User: How does a binder grip a site where exposed hydrophobic side chains sit among many charges? The target is GltR, an HTH-type transcriptional regulator from Rhodobacterales, and the binder is a nanobody.

Target sequence: MDISLIKTFIEVARTGSFVAASSRLFVTQSAVSLRIQRLEDSLGHPLFIRSKAGAVLTPEGTQFERYALSLLKIWEEARQQISIPEGYTRAFYVGAEYSLWPLLGFAGWTPYRGPCPN

Starting nanobody: QVQLQESGGGLVQAGGSLRLSCAASGTSLRDSSWGWYRQAPGKERELVAGILSDGGTYYADSVKGRFTISRDNAKNTVYLQMNSLKPEDTAVYYCAVREEGPYAYEDDEIYWGQGTQVTVSS

The two are predicted to dock like this:
């Protein structure tokens, strides 16, 4: 599976245009068309209705879009975790959680006091 | 906020070569895709070459076999080697970069350079 197919699908869906998507992805329009065709072949359903005015999602395309966004999020998270140096993987994850605590308003929270019962 | 500076443009005879450079500053670009675009007077801007974060390269049909895109991540710089230049390659050449974040398409911005003139005389 090639994640570039998913990225390309999302960009065409967002812009409504194969040409606009190609410009934002830094690839040729023929590359965009090929990627969409491969994705549609793999799923067994057309995902776009293509016209001179642009591209709109089919019902199957609309349904797939939710999954495509989730797939891309999981892929990007995995890439980032693998790319972080080993010593930083655990420290970064803990540090990110600490940096979010002031933003989430935990300052007014009074946590449970006392040892955890067995 | 990324700032791009193109260099290496100029006047060259048909059949000659130029190498364009585009250096980025103002941010760290860990996962980025880069593009070279060009615009001749009275024409729409067109993709010349792209190099994606995974290393994949793409070329307009009009420049395949003559132009090569590459990058040096240590210098935050992308290059366009332009060989066998033709008068129809005359244009302002723009560099563009897109950062790829951990969350797709939420804060995707494309940053553009100011452009560098390439003129190919016959």
């Amino acid at each position: 599976m090639d994640i570039s197919l998913i990225k390309t699908f999302i960009e065409v869906a967002r812009t409504g245009s194969f040409v606009a998507a190609s410009s934002r992805l830094f690839v040729t329009q023929s590359a965009v068309s090929l990627r969409i065709q491969r994705l549609e072949d793999s799923l067994g359903h057309p995902l776009f209705i293509r016209s001179k005015a642009g591209a709109v999602l089919t019902p199957e395309g609309t349904q797939f879009e939710r999954y495509a966004l989730s797939l891309l999020k999981i892929w990007e998270e995995a890439r980032q975790q693998i790319s972080i140096p080993e010593g930083y993987t655990r420290a970064f994850y803990v540090g990110a959680e600490y940096s979010l605590w002031p933003l989430l308003g935990f300052a007014g929270w009074t946590p449970y006091r006392g040892p955890c019962p067995n | 906020q990324v700032q791009l500076q193109e260099s290496g443009g100029g006047l060259v005879q048909a059949g000659g070569s130029l190498r364009l450079s585009c250096a980025a500053s103002g941010t760290s670009l860990r996962d980025s895709s880069w593009g070279w675009y060009r615009q001749a007077p009275g024409k729409e801007r067109e993709l010349v070459a792209g190099i994606l974060s995974d290393g994949g390269t793409y070329y307009a049909d009009s420049v395949k076999g003559r132009f090569t895109i590459s990058r040096d991540n240590a210098k935050n710089t992308v290059y366009l080697q332009m060989n066998s230049l033709k008068p129809e390659d005359t244009a302002v050449y723009y560099c563009a970069v897109r950062e790829e974040g951990p969350y797709a398409y939420e804060d995707d911005e494309i940053y553009w350079g100011q452009g560098t003139q390439v003129t190919v005389s016959s």

Advisor: It has to cover the greasy surface while giving nearby charges suitable partners. Initially, binder Ser33, Tyr37, Leu47, Ala96, Arg98 and Ile110 surround target Phe26, with salt bridges to target Lys7, Glu11 and Arg79. Numbering is sequential along each chain. All structures and outcomes here are model predictions, which real binding may not follow.

User: What does replacing the binder's leucine 52 with aspartate do, in CDR2?

Advisor: The candidate ranks about the same, so the baseline stays. The pose shifts, and packing on target Val27 gives way to a salt bridge with target Arg35, perhaps an even trade.

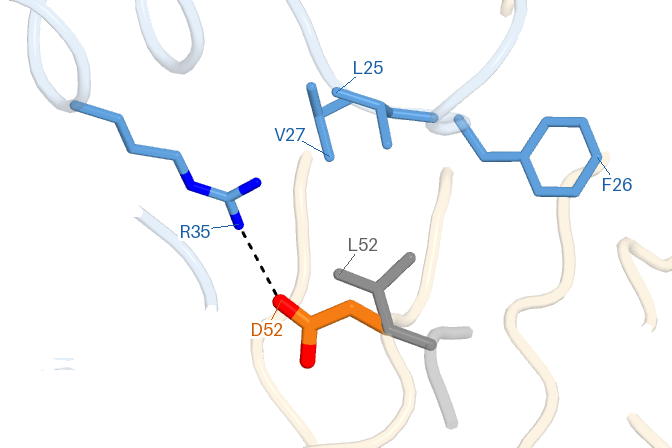
Leucine 52 to aspartate near target Val27 and Arg35, with the old side chain gray, the new one orange and target residues blue. Throughout, dashed lines are the polar contacts of just the one model drawn; a bond that most other predictions lack is treated as absent in the text.

User: And alanine 96 to phenylalanine, in CDR3?

Advisor: A large predicted loss. Alanine packs against target Phe26, and the candidate has no reliable pose, suggesting too little room for a second ring.

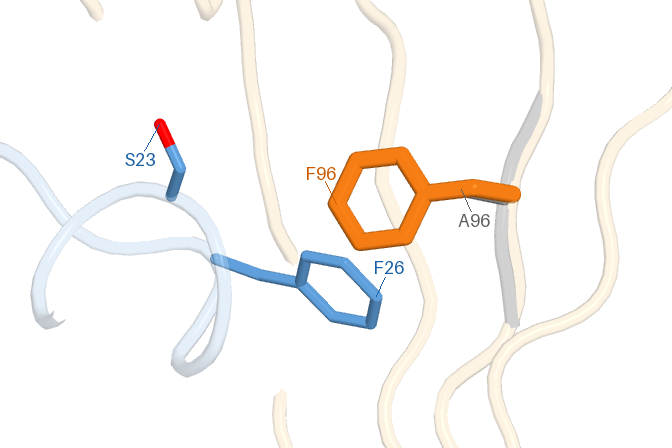
Alanine 96 to phenylalanine, overlaid on the baseline pose, near target Ser23 and Phe26.

User: Isoleucine 110 to phenylalanine, also in CDR3?

Advisor: It ranks worse. Isoleucine rests on target Arg24 and Phe26. A flat ring may fit there less well, though the resulting pose is too uncertain to tell.

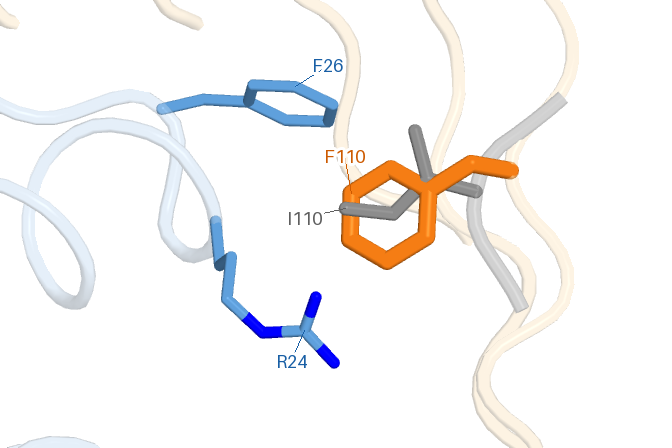
Isoleucine 110 to phenylalanine beside target Arg24 and Phe26.

User: What about glycine 50 to tryptophan, in CDR2?

Advisor: This is predicted to be very damaging. Glycine only grazes target Phe26, and no convincing pose emerges with tryptophan, whose bulk probably takes space the target needs.

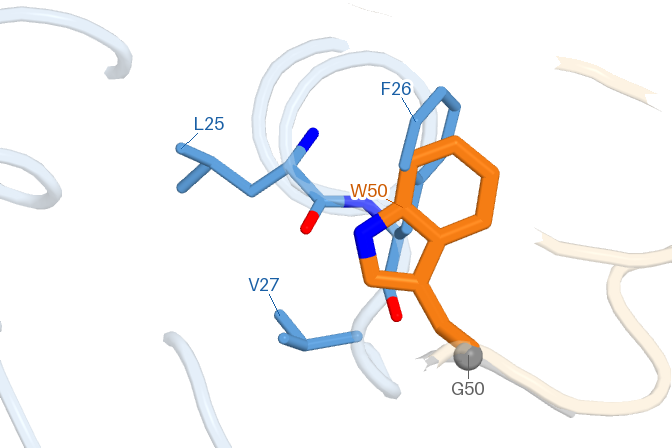
Glycine 50 to tryptophan, overlaid on the baseline pose, near target Phe26 and Val27.

User: Suppose we combine leucine 52 to phenylalanine, arginine 98 to serine, glycine 101 to isoleucine and isoleucine 110 to leucine.

Advisor: Predicted affinity decreases sharply, and the pose becomes uncertain. Serine cannot reproduce Arg98's salt bridge to target Glu11 and offers less surface to Phe26. Packing at binder positions 52 and 110 is also at stake, so no single replacement takes the blame.

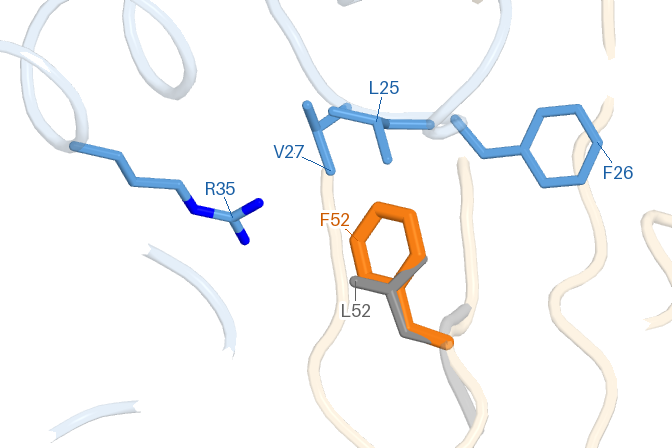
Leucine 52 to phenylalanine, overlaid on the baseline pose, near target Val27 and Arg35.

User: Alanine 96 to tyrosine, arginine 98 to histidine, tyrosine 105 to phenylalanine and isoleucine 110 to asparagine?

Advisor: That ranks far worse, with no dependable pose. Three of these positions touch target Phe26, while binder Tyr105 lies on target Lys7, Glu11 and Leu72. Crowding at 96 is plausible, given phenylalanine's result there, but is not isolated.

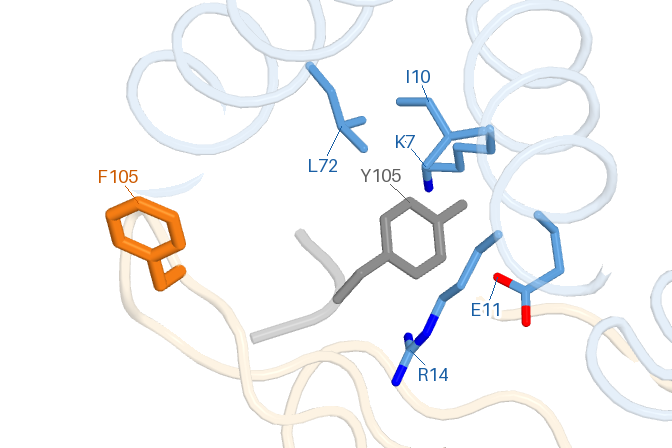
Tyrosine 105 to phenylalanine, overlaid on the baseline pose, near target Lys7, Glu11 and Leu72.

User: How about glycine 35 to methionine, valine 97 to tryptophan, arginine 98 to glutamate and tyrosine 105 to aspartate?

Advisor: The set is expected to hurt badly, and the binder finds no clear placement. It enlarges two residues that skim target Phe26 and makes acids of two that contact target Glu11. Crowding and repulsion could both contribute.

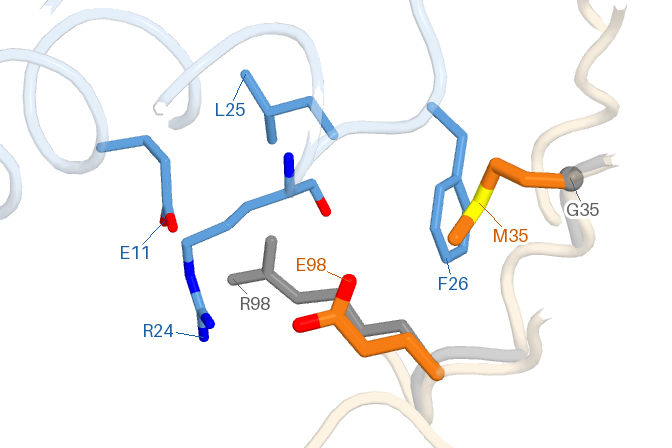
Arginine 98 to glutamate and glycine 35 to methionine, overlaid on the baseline pose, near target Glu11 and Phe26.

User: What happens with tyrosine 58 to aspartate, in CDR2?

Advisor: It ranks better and becomes the baseline. Tyrosine packs on target Val27 and Ala31 and hydrogen-bonds to Arg35. Aspartate keeps the Val27 contact and hydrogen-bonds to both backbone and side chain of target Thr28, so a short acceptor seems to suit this loop. Binder Asp108 also gains a backbone hydrogen bond with target Arg24.

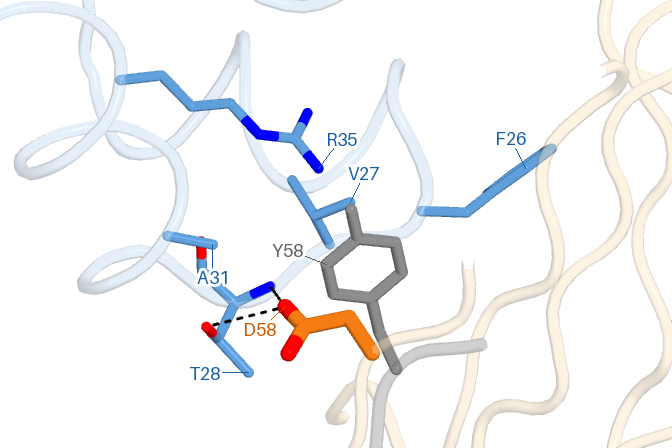
Tyrosine 58 to aspartate near target Val27, Thr28 and Arg35.

User: Then glycine 56 to aspartate, aspartate 58 back to tyrosine, arginine 98 to lysine and glycine 101 to serine?

Advisor: A predicted loss. The pose shifts, the bonds to target Thr28 disappear, and binder Lys98 retains Phe26 packing but misses target Glu11 and the Arg24 backbone. Neither Asp56 nor Ser101 holds a lasting contact. Undoing the previous gain probably contributes.

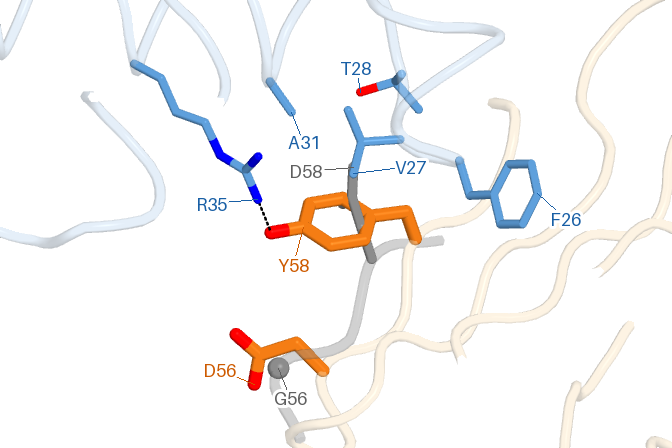
Aspartate 58 to tyrosine and glycine 56 to aspartate near target Thr28 and Arg35.

User: Within CDR3, arginine 98 to methionine, proline 102 to glutamate, alanine 104 to valine and tyrosine 105 to asparagine?

Advisor: The candidate ranks far worse and lacks a trustworthy pose. Methionine cannot pair with target Glu11, and asparagine drops a ring that now lies on target Ile10, Arg14, Leu69 and Lys73. Proline's packing on target Gln80 is at risk too; the causes cannot be separated.

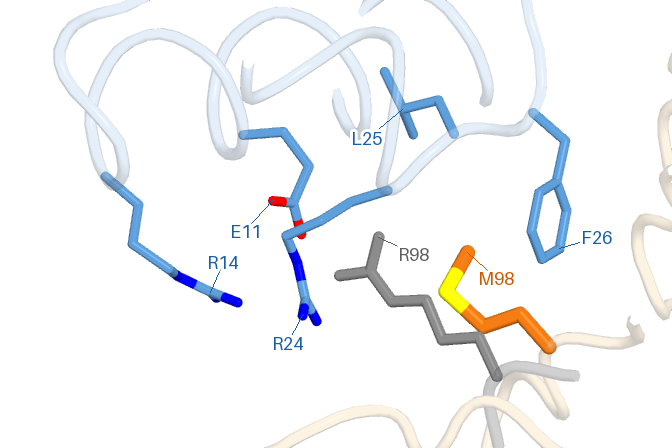
Arginine 98 to methionine near target Glu11, Arg24 and Phe26.

User: Aspartate 31 to phenylalanine, leucine 52 to aspartate, proline 102 to tyrosine and glutamate 106 to arginine?

Advisor: Predicted affinity increases greatly, making this the baseline. In a shifted pose, CDR1's Phe31 trades a salt bridge with target Arg79 for packing on Arg79 and Gln80. Binder Tyr102 leaves Gln80 for target Leu72 and Glu76, adding a backbone hydrogen bond with the latter. Binder Asp52 bonds to target Ser4, while Arg106 only brushes target Arg14. Rings covering this helix may help, but the credit belongs to the set.

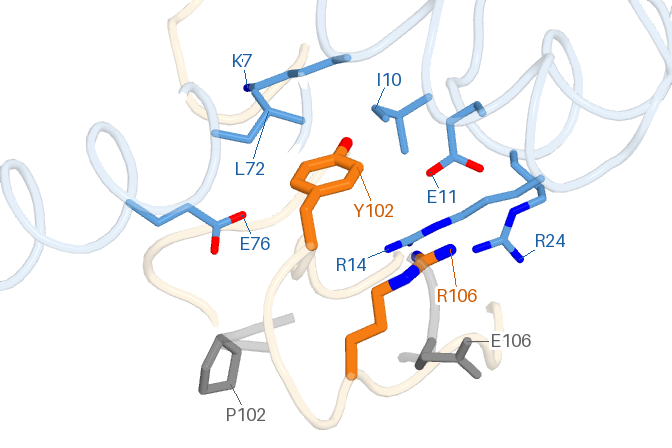
Proline 102 to tyrosine and glutamate 106 to arginine, with the old binder overlaid on the new pose, near target Arg14, Leu72 and Glu76.

User: What of glycine 56 to aspartate with aspartate 108 to serine?

Advisor: The pair is predicted to be advantageous and is carried forward. Position 56, previously without a stable contact, forms a salt bridge with target Arg35, despite nearby target Asp2. Ser108 exchanges a salt bridge with target Arg24 for hydrogen bonds, and binder Asp52 switches to target Lys7. Better charge pairing along CDR2 may explain the gain, though neither replacement is isolated.

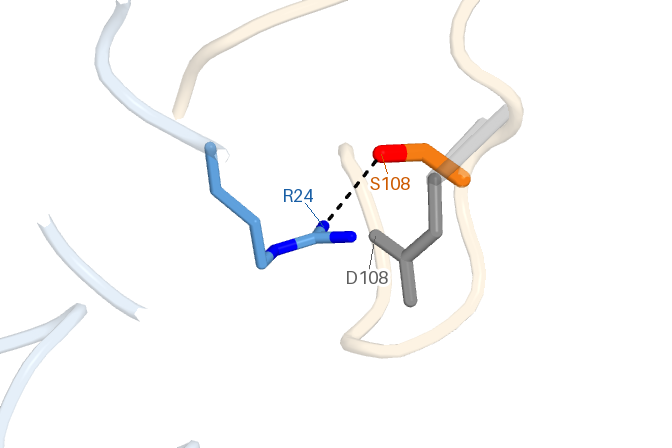
Aspartate 108 to serine beside target Arg24.

User: Aspartate 52 to glycine, serine 53 to tyrosine, aspartate 56 to glycine and tyrosine 105 to tryptophan?

Advisor: A large predicted loss. The glycines give up salt bridges to target Lys7 and Arg35, and Tyr53 merely packs on target Arg79, where serine hydrogen-bonds. Trp105 reaches target Ile10, apparently too little to offset the lost polar contacts.

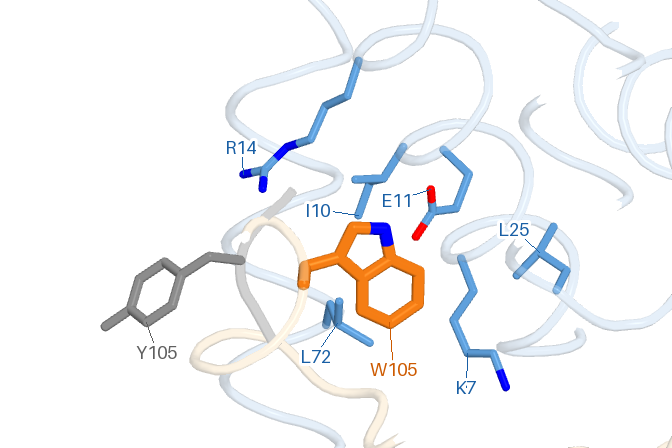
Tyrosine 105 to tryptophan near target Ile10, Arg14 and Leu72.

User: Arginine 98 to lysine by itself?

Advisor: It is predicted to be tolerated, leaving the baseline unchanged. Lysine loses the bonds to target Glu11 and the Arg24 backbone but still packs on Arg24 and Phe26. That packing may matter more than the salt bridge.

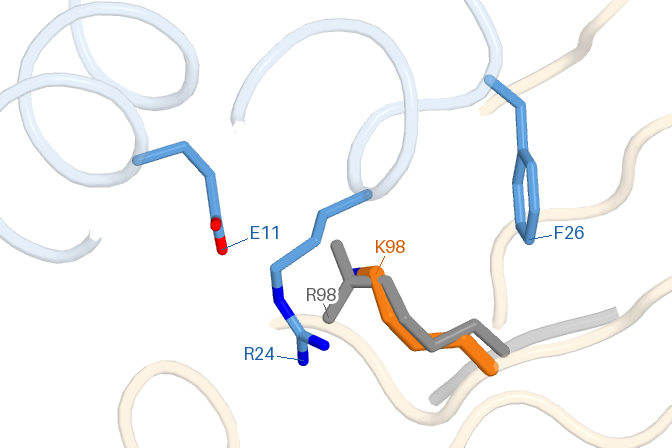
Arginine 98 to lysine near target Glu11, Arg24 and Phe26.

User: Arginine 106 to histidine?

Advisor: The ranking hardly moves, and arginine stays. Both residues bond to target Arg24 through their backbone, which may explain the indifference. Histidine's added packing on target Arg14 brings no clear gain.

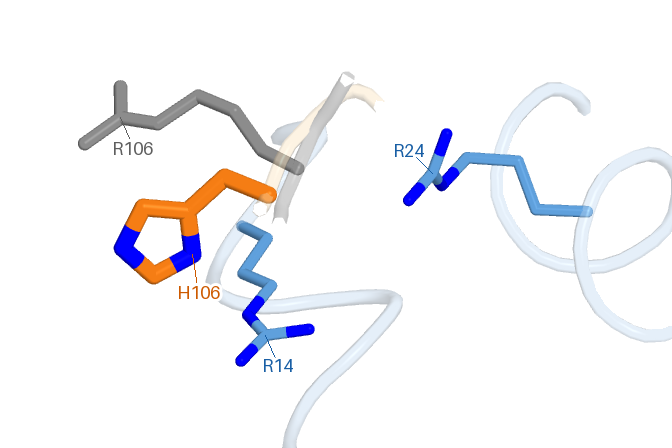
Arginine 106 to histidine near target Arg14 and Arg24.

User: Serine 108 to alanine?

Advisor: This ranks level with the baseline and is not adopted. The backbone hydrogen bond with target Arg24 survives, so serine's hydroxyl bond looks dispensable.

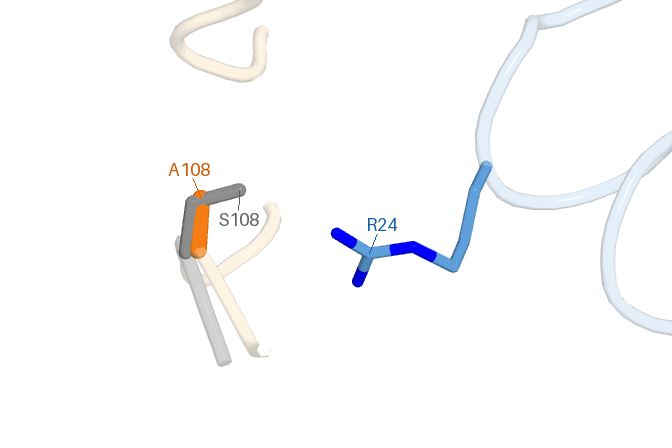
Serine 108 to alanine beside target Arg24.

User: Serine 33 to glycine with aspartate 107 to glycine?

Advisor: No appreciable change is predicted, so the baseline holds. Position 33 loosens its contact with target Phe26, and 107 remains marginal near target Arg24. Binder Tyr105 gains contacts with target Ile10, Arg14 and Leu69, possibly compensating.

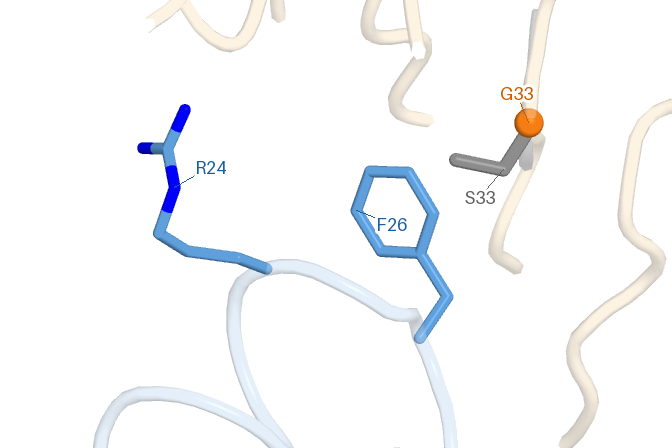
Serine 33 to glycine near target Arg24 and Phe26.

User: Which design comes out best?

Advisor: The one carrying Phe31, Asp52, Asp56, Asp58, Tyr102, Arg106 and Ser108. It ranks far better than the start, with a confidently predicted interface.

Final nanobody: QVQLQESGGGLVQAGGSLRLSCAASGTSLRFSSWGWYRQAPGKERELVAGIDSDGDTDYADSVKGRFTISRDNAKNTVYLQMNSLKPEDTAVYYCAVREEGYYAYRDSEIYWGQGTQVTVSS

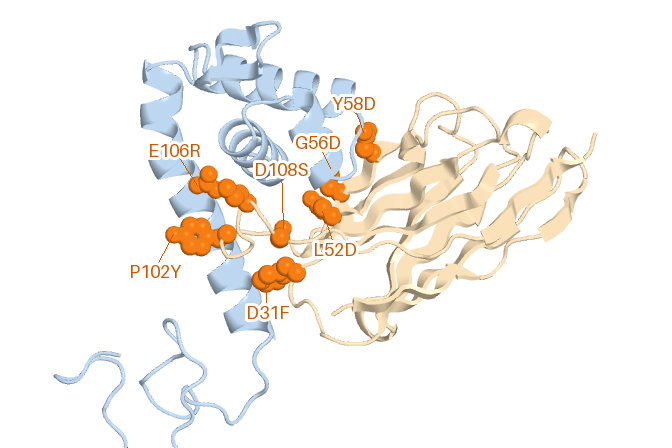
The final complex, with the target pale blue, the binder pale orange and side chains differing from the start as orange spheres.

User: So what does this target want from a binder?

Advisor: The predictions favor a snug pocket for target Phe26, lined by binder Tyr37, Leu47, Ala96, Ile110 and a long basic side chain at 98. They favor short polar groups in CDR2: Asp58 for target Thr28, Asp56 for Arg35, and Asp52, Ser53 and Asp54 for Lys7 and Arg79. Aromatics at binder positions 31 and 102 cover the target helix from Leu69 to Gln80, though their support comes from a combined candidate. Positions 106 and 108 hold target Arg24 through backbone bonds and allow some variation. Avoid bulky rings at binder positions 50, 96 and 110, and avoid stripping CDR2 of its polar contacts.